Engineer: The target is UPF0235 protein CFH03_01348 from unclassified Alphaproteobacteria, possibly just one domain of it, and the binder is a nanobody.

Target sequence: MADSSPFSKAPGGTFLNLRLTPKASENRIGPVVTDADGEAVLKVAVTAPPEDGKANKAMIKLLAQSWRLPKIALSVKKGATGQRKTLLIDAPVAELLKRVDKNS

Starting nanobody: QVQLAESGGGLVQPGGSLRLSCSASGGSFKIKVMGWYRQAPGKQRELVASIDIGSSGKTNYADSVKGRFTISRDNVEKRVYLEMNNLKPEDTAVYYCNAATVVRMYWGQGTQVTVSS

Predicted complex (target, then binder):
């Protein structure tokens, strides 16, 4: 059984642990990896620079578009200034996972 | 949902070679990366090698195995291989196949590799 997912149930929806790479050559979602402390994180890359929250904004736009959610449904709960972040997503975990994974 | 099956481990002398194989079945075909981790007694599980399953085929290797190990894939059968050459006693570990999607990581049961004279 897989025991490593960056998605977990939260009081207001879903927590998502991720690692954001700014100034990448292209936007990218995934894959899930294990970080240095053994926890699962979703890798996300954006072309936007890290300064002044630009990468965070680009990340939210990318995820919202990909998962067909309004941008206001996603917020940074932890790690606003670091690469490792926790997002709060205003959707039940089961519904969100259906949007994230393709049908099959 | 995704099931991983490893094979190819065993006992080999220092300087020898082994080839590990891992096949993926069931579940989603949206696997993004496959690879191998290893765990020696008393140590944490560490990445050995990974390969992107998409069009890039990009590989990544732990520094300790660069030049000795090669990861490759067979996209038709969703299978990856780890060619391990010039094996050293330090490579002794249980080797686990790994597959990652955008929502989850999956693990095989593990196969023992023992390098001993």
């Amino acid at each position: 059984m897989a025991d490593s997912s960056p998605f977990s149930k939260a009081p207001g929806g879903t927590f998502l642990n991720l690692r954001l790479t700014p100034k990448a050559s292209e936007n990218r979602i995934g894959p899930v990896v294990t970080d240095a402390d053994g926890e699962a994180v979703l890798k996300v890359a954006v072309t936007a620079p890290p300064e002044d929250g630009k990468a965070n904004k680009a990340m939210i736009k990318l995820l919202a578009q990909s998962w067909r959610l309004p941008k206001i449904a996603l917020s940074v709960k932890k790690g606003a200034t670091g690469q490792r972040k926790t997002l709060l997503i205003d959707a039940p975990v089961a519904e969100l996972l259906k949007r994230v994974d393709k049908n099959s | 949902q995704v099931q991983l099956a490893e094979s190819g481990g065993g006992l080999v002398q220092p300087g020898g070679s082994l080839r590990l194989s891992c096949s993926a079945s069931g579940g989603s075909f949206k696997i993004k990366v496959m690879g191998w981790y290893r765990q020696a007694p008393g140590k944490q599980r560490e990445l050995v090698a990974s390969i992107d399953i998409g069009s890039s085929g990009k590989t990544n290797y732990a520094d300790s195995v660069k030049g000795r190990f090669t990861i490759s894939r067979d996209n038709v059968e969703k299978r990856v291989y780890l060619e391990m050459n010039n094996l050293k006693p330090e490579d002794t570990a249980v080797y686990y196949c790994n597959a990652a999607t955008v929502v989850r990581m999956y693990w095989g049961q593990g196969t023992q590799v023992t390098v001993s004279s």

How does it sit?

Analyst: All the structures and binding outcomes here are computational predictions, not measured results. Numbering runs sequentially along each chain, with no antibody scheme. CDR3 makes most of the contact. Its T101 forms a backbone hydrogen bond with V32 in a target strand, and its V102 rests on the target's helical V100. The binder's V103 lies against target F7, L97 and V100 and has a backbone hydrogen bond to S5. The binder's M105 pairs its backbone with target S4 and covers target V32 and V33. From CDR1, K32 and V33 lean on the target's P31.

Engineer: Mutations all refer to the nanobody, and each design is compared with the parent sequence, the best so far. What does V33L do?

Analyst: It ranks about the same, so the parent sequence stays. Leucine touches target P31 just as valine does, and the extra carbon finds no new partner.

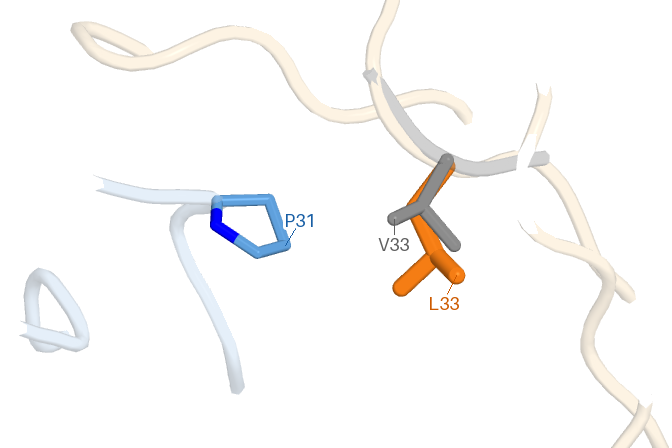
V33L beside target P31, with the old side chain in gray, the new one in orange and target residues in blue. Here and below, any dashes link polar atoms that lie close in one sampled model; the text goes by what most predictions agree on, which may be fewer bonds.

Engineer: What about M105Q, in CDR3?

Analyst: The modelled interface improves, and Q105 is carried forward. Glutamine keeps the backbone bond to target S4 and the contact with target V32, gives up target V33, and adds hydrogen bonds to S4 and T34. It has roughly methionine's reach but ends in an amide, which probably suits these polar neighbours.

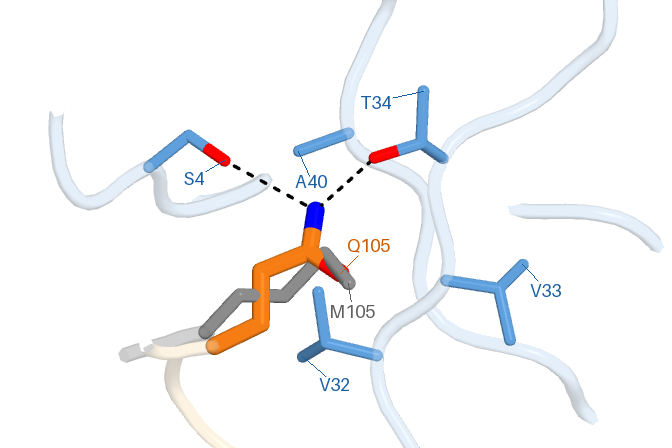
M105Q with target S4, V32, V33, T34 and A40.

Engineer: And V103I, two residues earlier?

Analyst: That is expected to help, and it joins the parent sequence. Both side chains meet L97, V100 and D101 on the target helix, and the backbone bond to target S5 holds. Contact with target F7 goes, as do a few contacts elsewhere. Isoleucine may fill the largely hydrophobic space more snugly, though the contacts alone don't explain the gain.

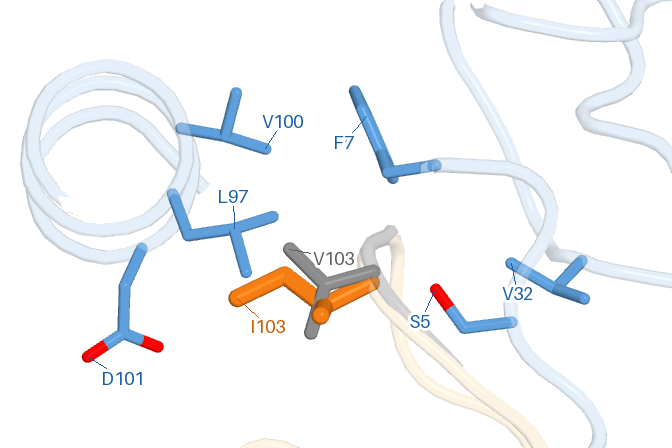
V103I with target S5, F7, L97, V100 and D101.

Engineer: How does G54D+V102L fare?

Analyst: It ranks worse and is dropped. Position 54, in CDR2, has no lasting contact with the target as either residue. At binder position 102, leucine keeps target S104 but trades the helix's V100 for G30. Losing a hydrophobic partner could matter, but this design can't separate the two mutations.

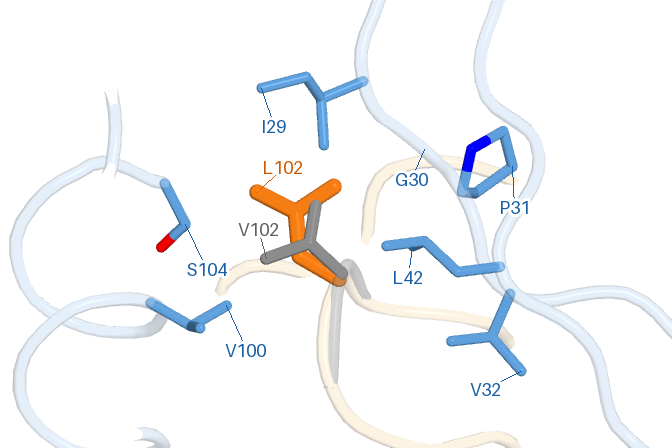
V102L with target I29, G30, V100 and S104.

Engineer: What happens with V33P+D52Y+I103V?

Analyst: It is far less likely to bind, by the model, which can no longer place the nanobody reliably. In the parent sequence, binder V33 touches target P31, and D52 in CDR2 forms a salt bridge with target R28. Tyrosine removes that negative charge, proline constrains the backbone, and valine at 103 undoes the previous gain. Any of these could contribute, and none is kept.

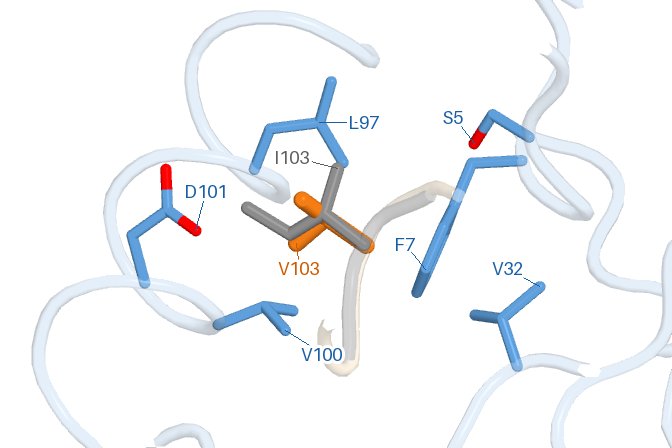
I103V with target S5, F7, L97, V100 and D101.

Engineer: And A100K+R104G, both in CDR3?

Analyst: The design ranks much worse, with no dependable pose, and is discarded. The binder's A100 only grazes target P31 and V32, while its R104 rests on target S5. Lysine may be too long to fit beside the strand, and glycine removes a side chain and may loosen the loop.

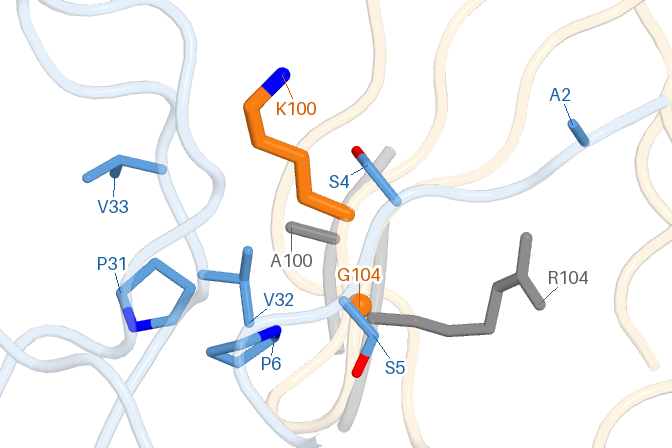
A100K+R104G with target S4, S5, P31 and V32.

Engineer: What does V102L do alone?

Analyst: It is expected to hurt, so valine stays. Leucine again keeps target S104 and loses target V100. The binder's K30 gains side-on contact with target D101 but loses its hydrogen bond to that residue's backbone, and binder R45 and Y96 pick up target M1. Leucine's different shape seems to fit less well in this version of the loop.

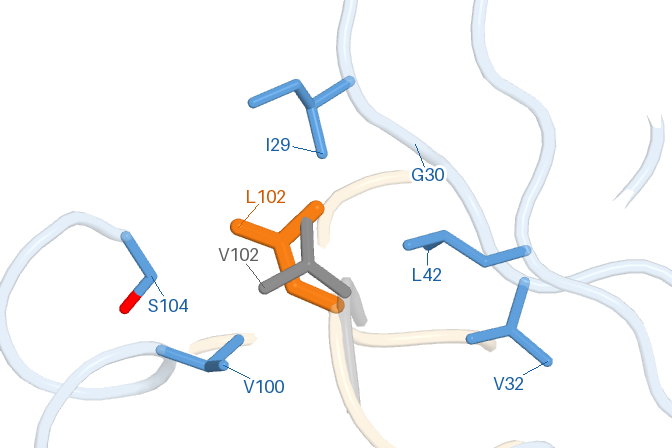
V102L with target I29, G30, V100 and S104.

Engineer: How about S28T+A100G+V102L?

Analyst: This ranks better, and all three enter the parent sequence. Binder position 28, in CDR1, makes no consistent target contact before or after, and G100 skims target P31 and V32 as alanine does. The contact changes match those of V102L alone, so they don't explain the reversal. Glycine might let the loop accommodate leucine, but its effect isn't separated from that of S28T. A mutation that is unfavorable alone can still belong to a favorable combination.

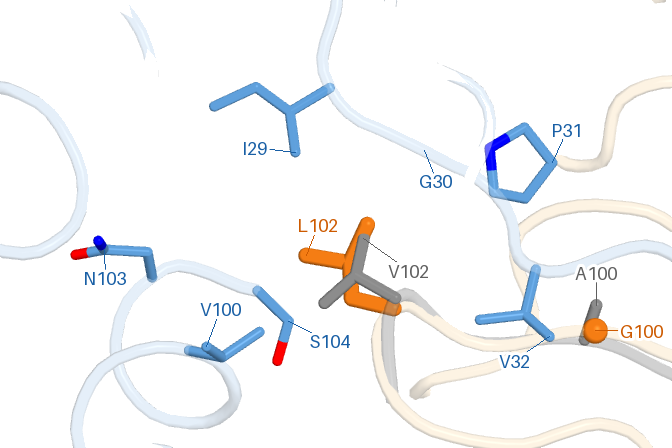
A100G+V102L with target I29, G30, P31, V32 and S104.

Engineer: Back in CDR1, what about V33A?

Analyst: The modelled interface improves, and alanine is kept. It still touches target P31, and the binder's L102 now reaches target I29. Since leucine at 33 made little difference earlier, bulk seems unnecessary here, and trimming it may let neighbouring residues settle against the strand.

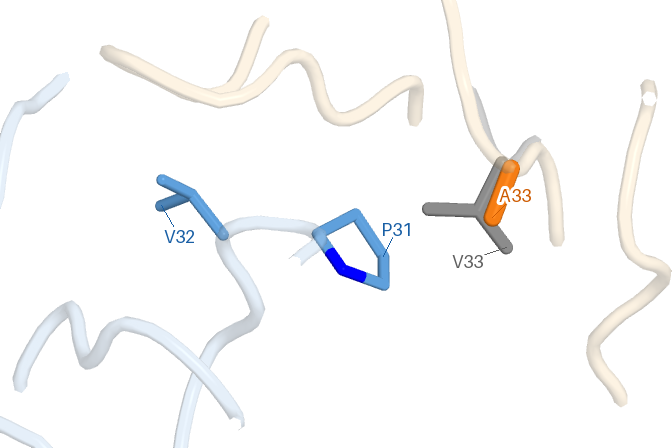
V33A with target P31 and V32.

Engineer: And K30R, in the same loop?

Analyst: The ranking is essentially unchanged, and lysine stays. Both residues lie against target D101 and form a salt bridge with it, so the two long, positive side chains appear interchangeable.

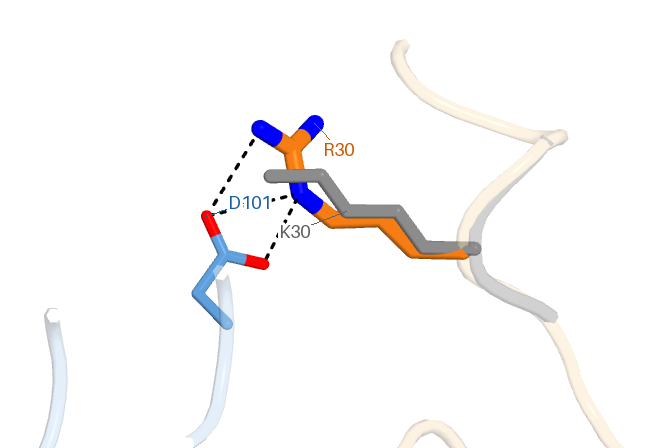
K30R with target D101.

Engineer: What comes of G100F+T101I+Y106K?

Analyst: The modelled interface deteriorates sharply, leaving no trustworthy pose, and the parent sequence stands. The binder's G100 sits next to target P31 and V32, its T101 bonds to that valine's backbone, and its Y106 touches target D3. A phenyl ring in place of glycine could crowd the backbone pairing, though the other two mutations may share the blame.

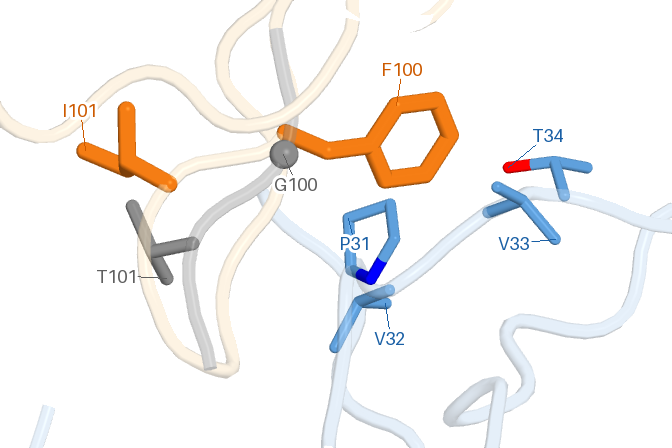
G100F+T101I with target P31, V32, V33 and T34.

Engineer: And D52E+G100A+L102S?

Analyst: By the model, it is less likely to bind, so it is set aside. Glutamate preserves the salt bridge to target R28, and alanine brushes target P31 and V32 as glycine does. The clearest change is at binder position 102, where leucine's contacts with target I29 and S104 give way to glancing ones. Serine is probably too small and polar for a spot bordered by target I29, L42 and V100, but it isn't tested alone.

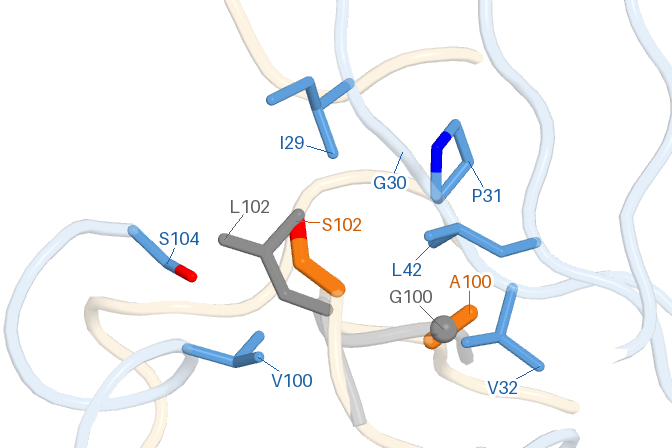
G100A+L102S with target I29, P31, V32, L42, V100 and S104.

Engineer: What about K30N+G100F?

Analyst: It ranks far worse, with the binder's placement uncertain, and is not kept. Asparagine cannot make lysine's salt bridge to target D101, and phenylalanine again brings bulk beside target P31 and V32. Two designs with F100 now share this outcome, which suggests crowding without isolating it.

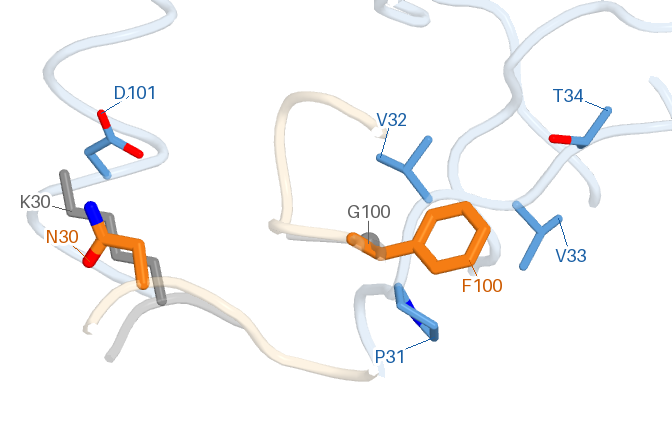
K30N+G100F with target P31, V32 and D101.

Engineer: How does D52N+G100T+L102Y do?

Analyst: The combination is expected to hurt badly, and the model settles on no convincing pose. Asparagine removes the charge facing target R28, threonine puts a branched side chain beside target P31 and V32, and tyrosine brings a large ring to where leucine meets target I29 and S104. Lost charge and crowding are both plausible causes, and the parent sequence remains.

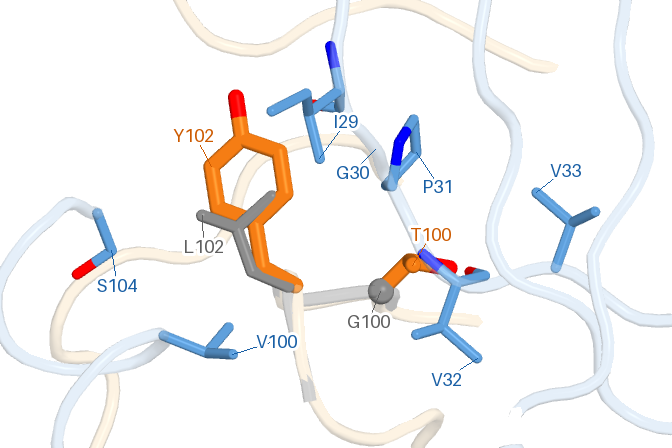
G100T+L102Y, laid onto the parent sequence's pose, with target I29, P31, V32 and S104.

Engineer: And K32L+Y106F?

Analyst: This one is more likely to bind, by the model, and becomes the parent sequence. Binder position 32 moves from target S104 to G30 and P31, a nonpolar stretch that plausibly suits leucine. Position 106 loses its contact with target D3. The binder's Q105 gives up one hydrogen bond to target S4, gains one to the D3 backbone, and lies against target S4 and V33. The salt bridge from binder K30 to target D101 disappears, so it seems dispensable here. Neither mutation can take sole credit.

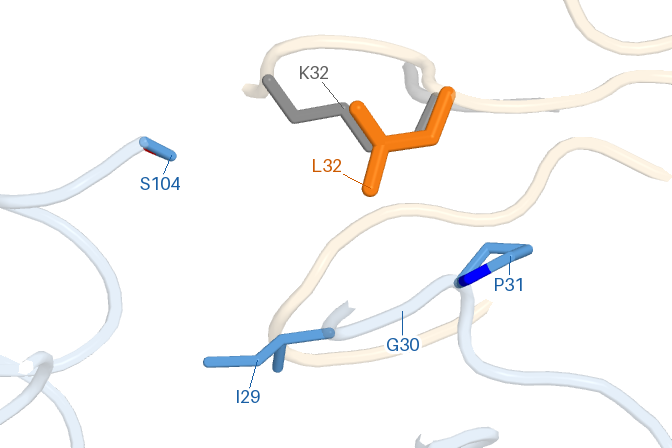
K32L with target I29, G30, P31 and S104.

Engineer: What does Q105S do?

Analyst: The modelled interface deteriorates, so glutamine stays. Serine keeps only the backbone bond to target S4, losing the hydrogen bonds to target D3 and T34 and the close contact with S4, V32 and V33. The binder's R104 gains a hydrogen bond to S4, but its I103 loses the one to S5. Serine is polar, yet apparently too short to span this site.

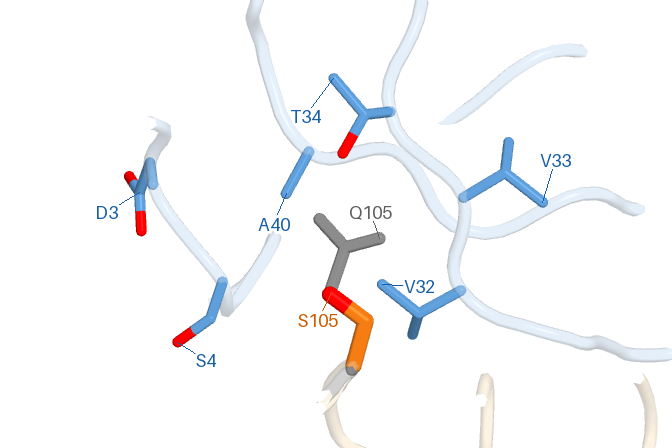
Q105S with target D3, S4, V32, V33 and T34.

Engineer: And I103K+Q105L?

Analyst: It ranks far worse and is dropped. Lysine still meets the target helix and even forms a salt bridge with D101, but it loses the backbone bond to target S5 and puts a charge beside L97 and V100. Leucine keeps the backbone bond to target S4 and extends its reach to A40, but the hydrogen bonds to D3 and T34 go. Binder framework residues suffer too, with Y37 losing its bond to target T34 and W107 leaving target A2. Whichever mutation matters more, the new salt bridge doesn't compensate.

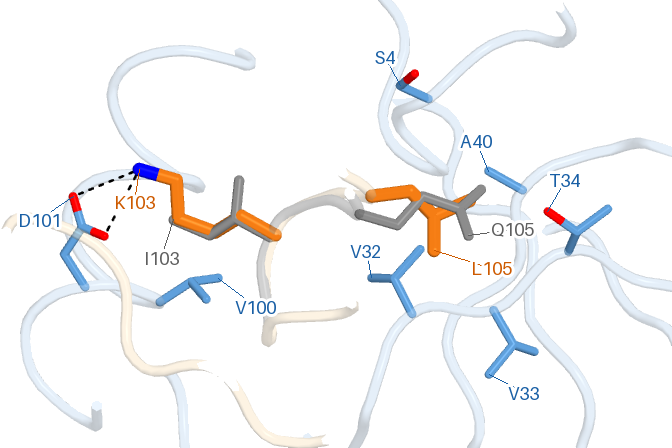
I103K+Q105L with target S4, V32, T34, A40, V100 and D101.

Engineer: What about D52L?

Analyst: The mutation is expected to hurt, and aspartate is retained. Its salt bridge with target R28 is replaced by a faint touch from leucine. As a single change, this supports the value of a negative charge facing that arginine.

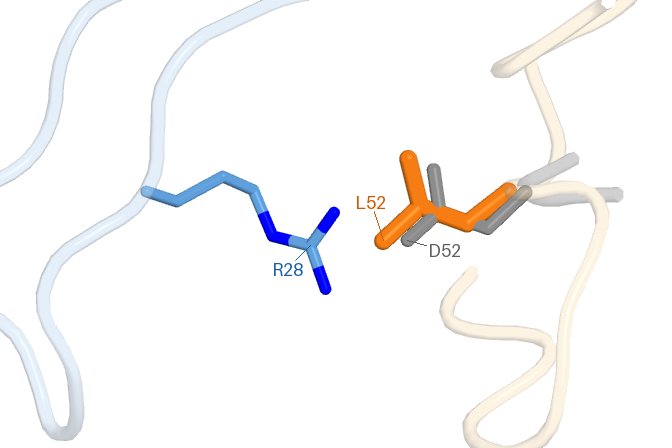
D52L with target R28.

Engineer: That is the last design. Which is best overall?

Analyst: The one carrying S28T+K32L+V33A+A100G+V102L+V103I+M105Q+Y106F. It ranks far better than the start, and its predicted interface is confident.

Final nanobody: QVQLAESGGGLVQPGGSLRLSCSASGGTFKILAMGWYRQAPGKQRELVASIDIGSSGKTNYADSVKGRFTISRDNVEKRVYLEMNNLKPEDTAVYYCNAGTLIRQFWGQGTQVTVSS

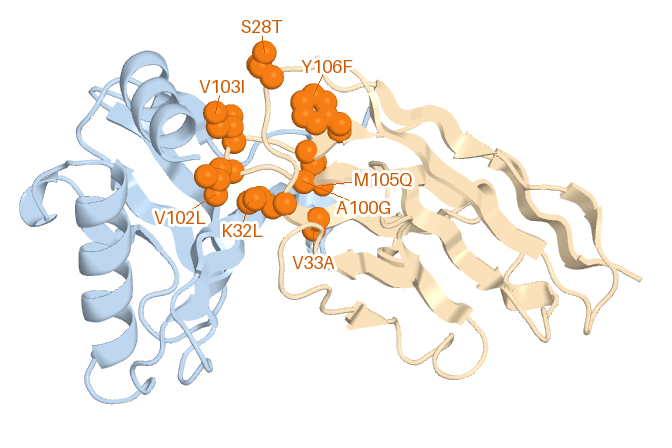
The whole final complex, with the target in pale blue, the binder in pale orange and side chains that differ from the start as orange spheres.

Engineer: So what does this target want from a binder?

Analyst: The predictions favor a CDR3 that makes backbone hydrogen bonds to the target's V32, S5 and S4, from binder positions 101, 103 and 105. At 103 they favor hydrophobic isoleucine against target L97 and V100, and at 105 a long, polar glutamine reaching target D3 and T34. The binder's L102 meets target I29 and S104, though it is favored only alongside T28 and G100. Around this core, binder L32 and a small A33 cover target P31, acidic D52 pairs with target R28, and framework Y37 and W107 rest on target T34.

The predictions argue against shortening binder residue 105 to serine or removing the charge at 52. They also disfavor anything larger than alanine at 100, serine or tyrosine at 102, and lysine at 103 with leucine at 105, although those warnings all come from combined mutations.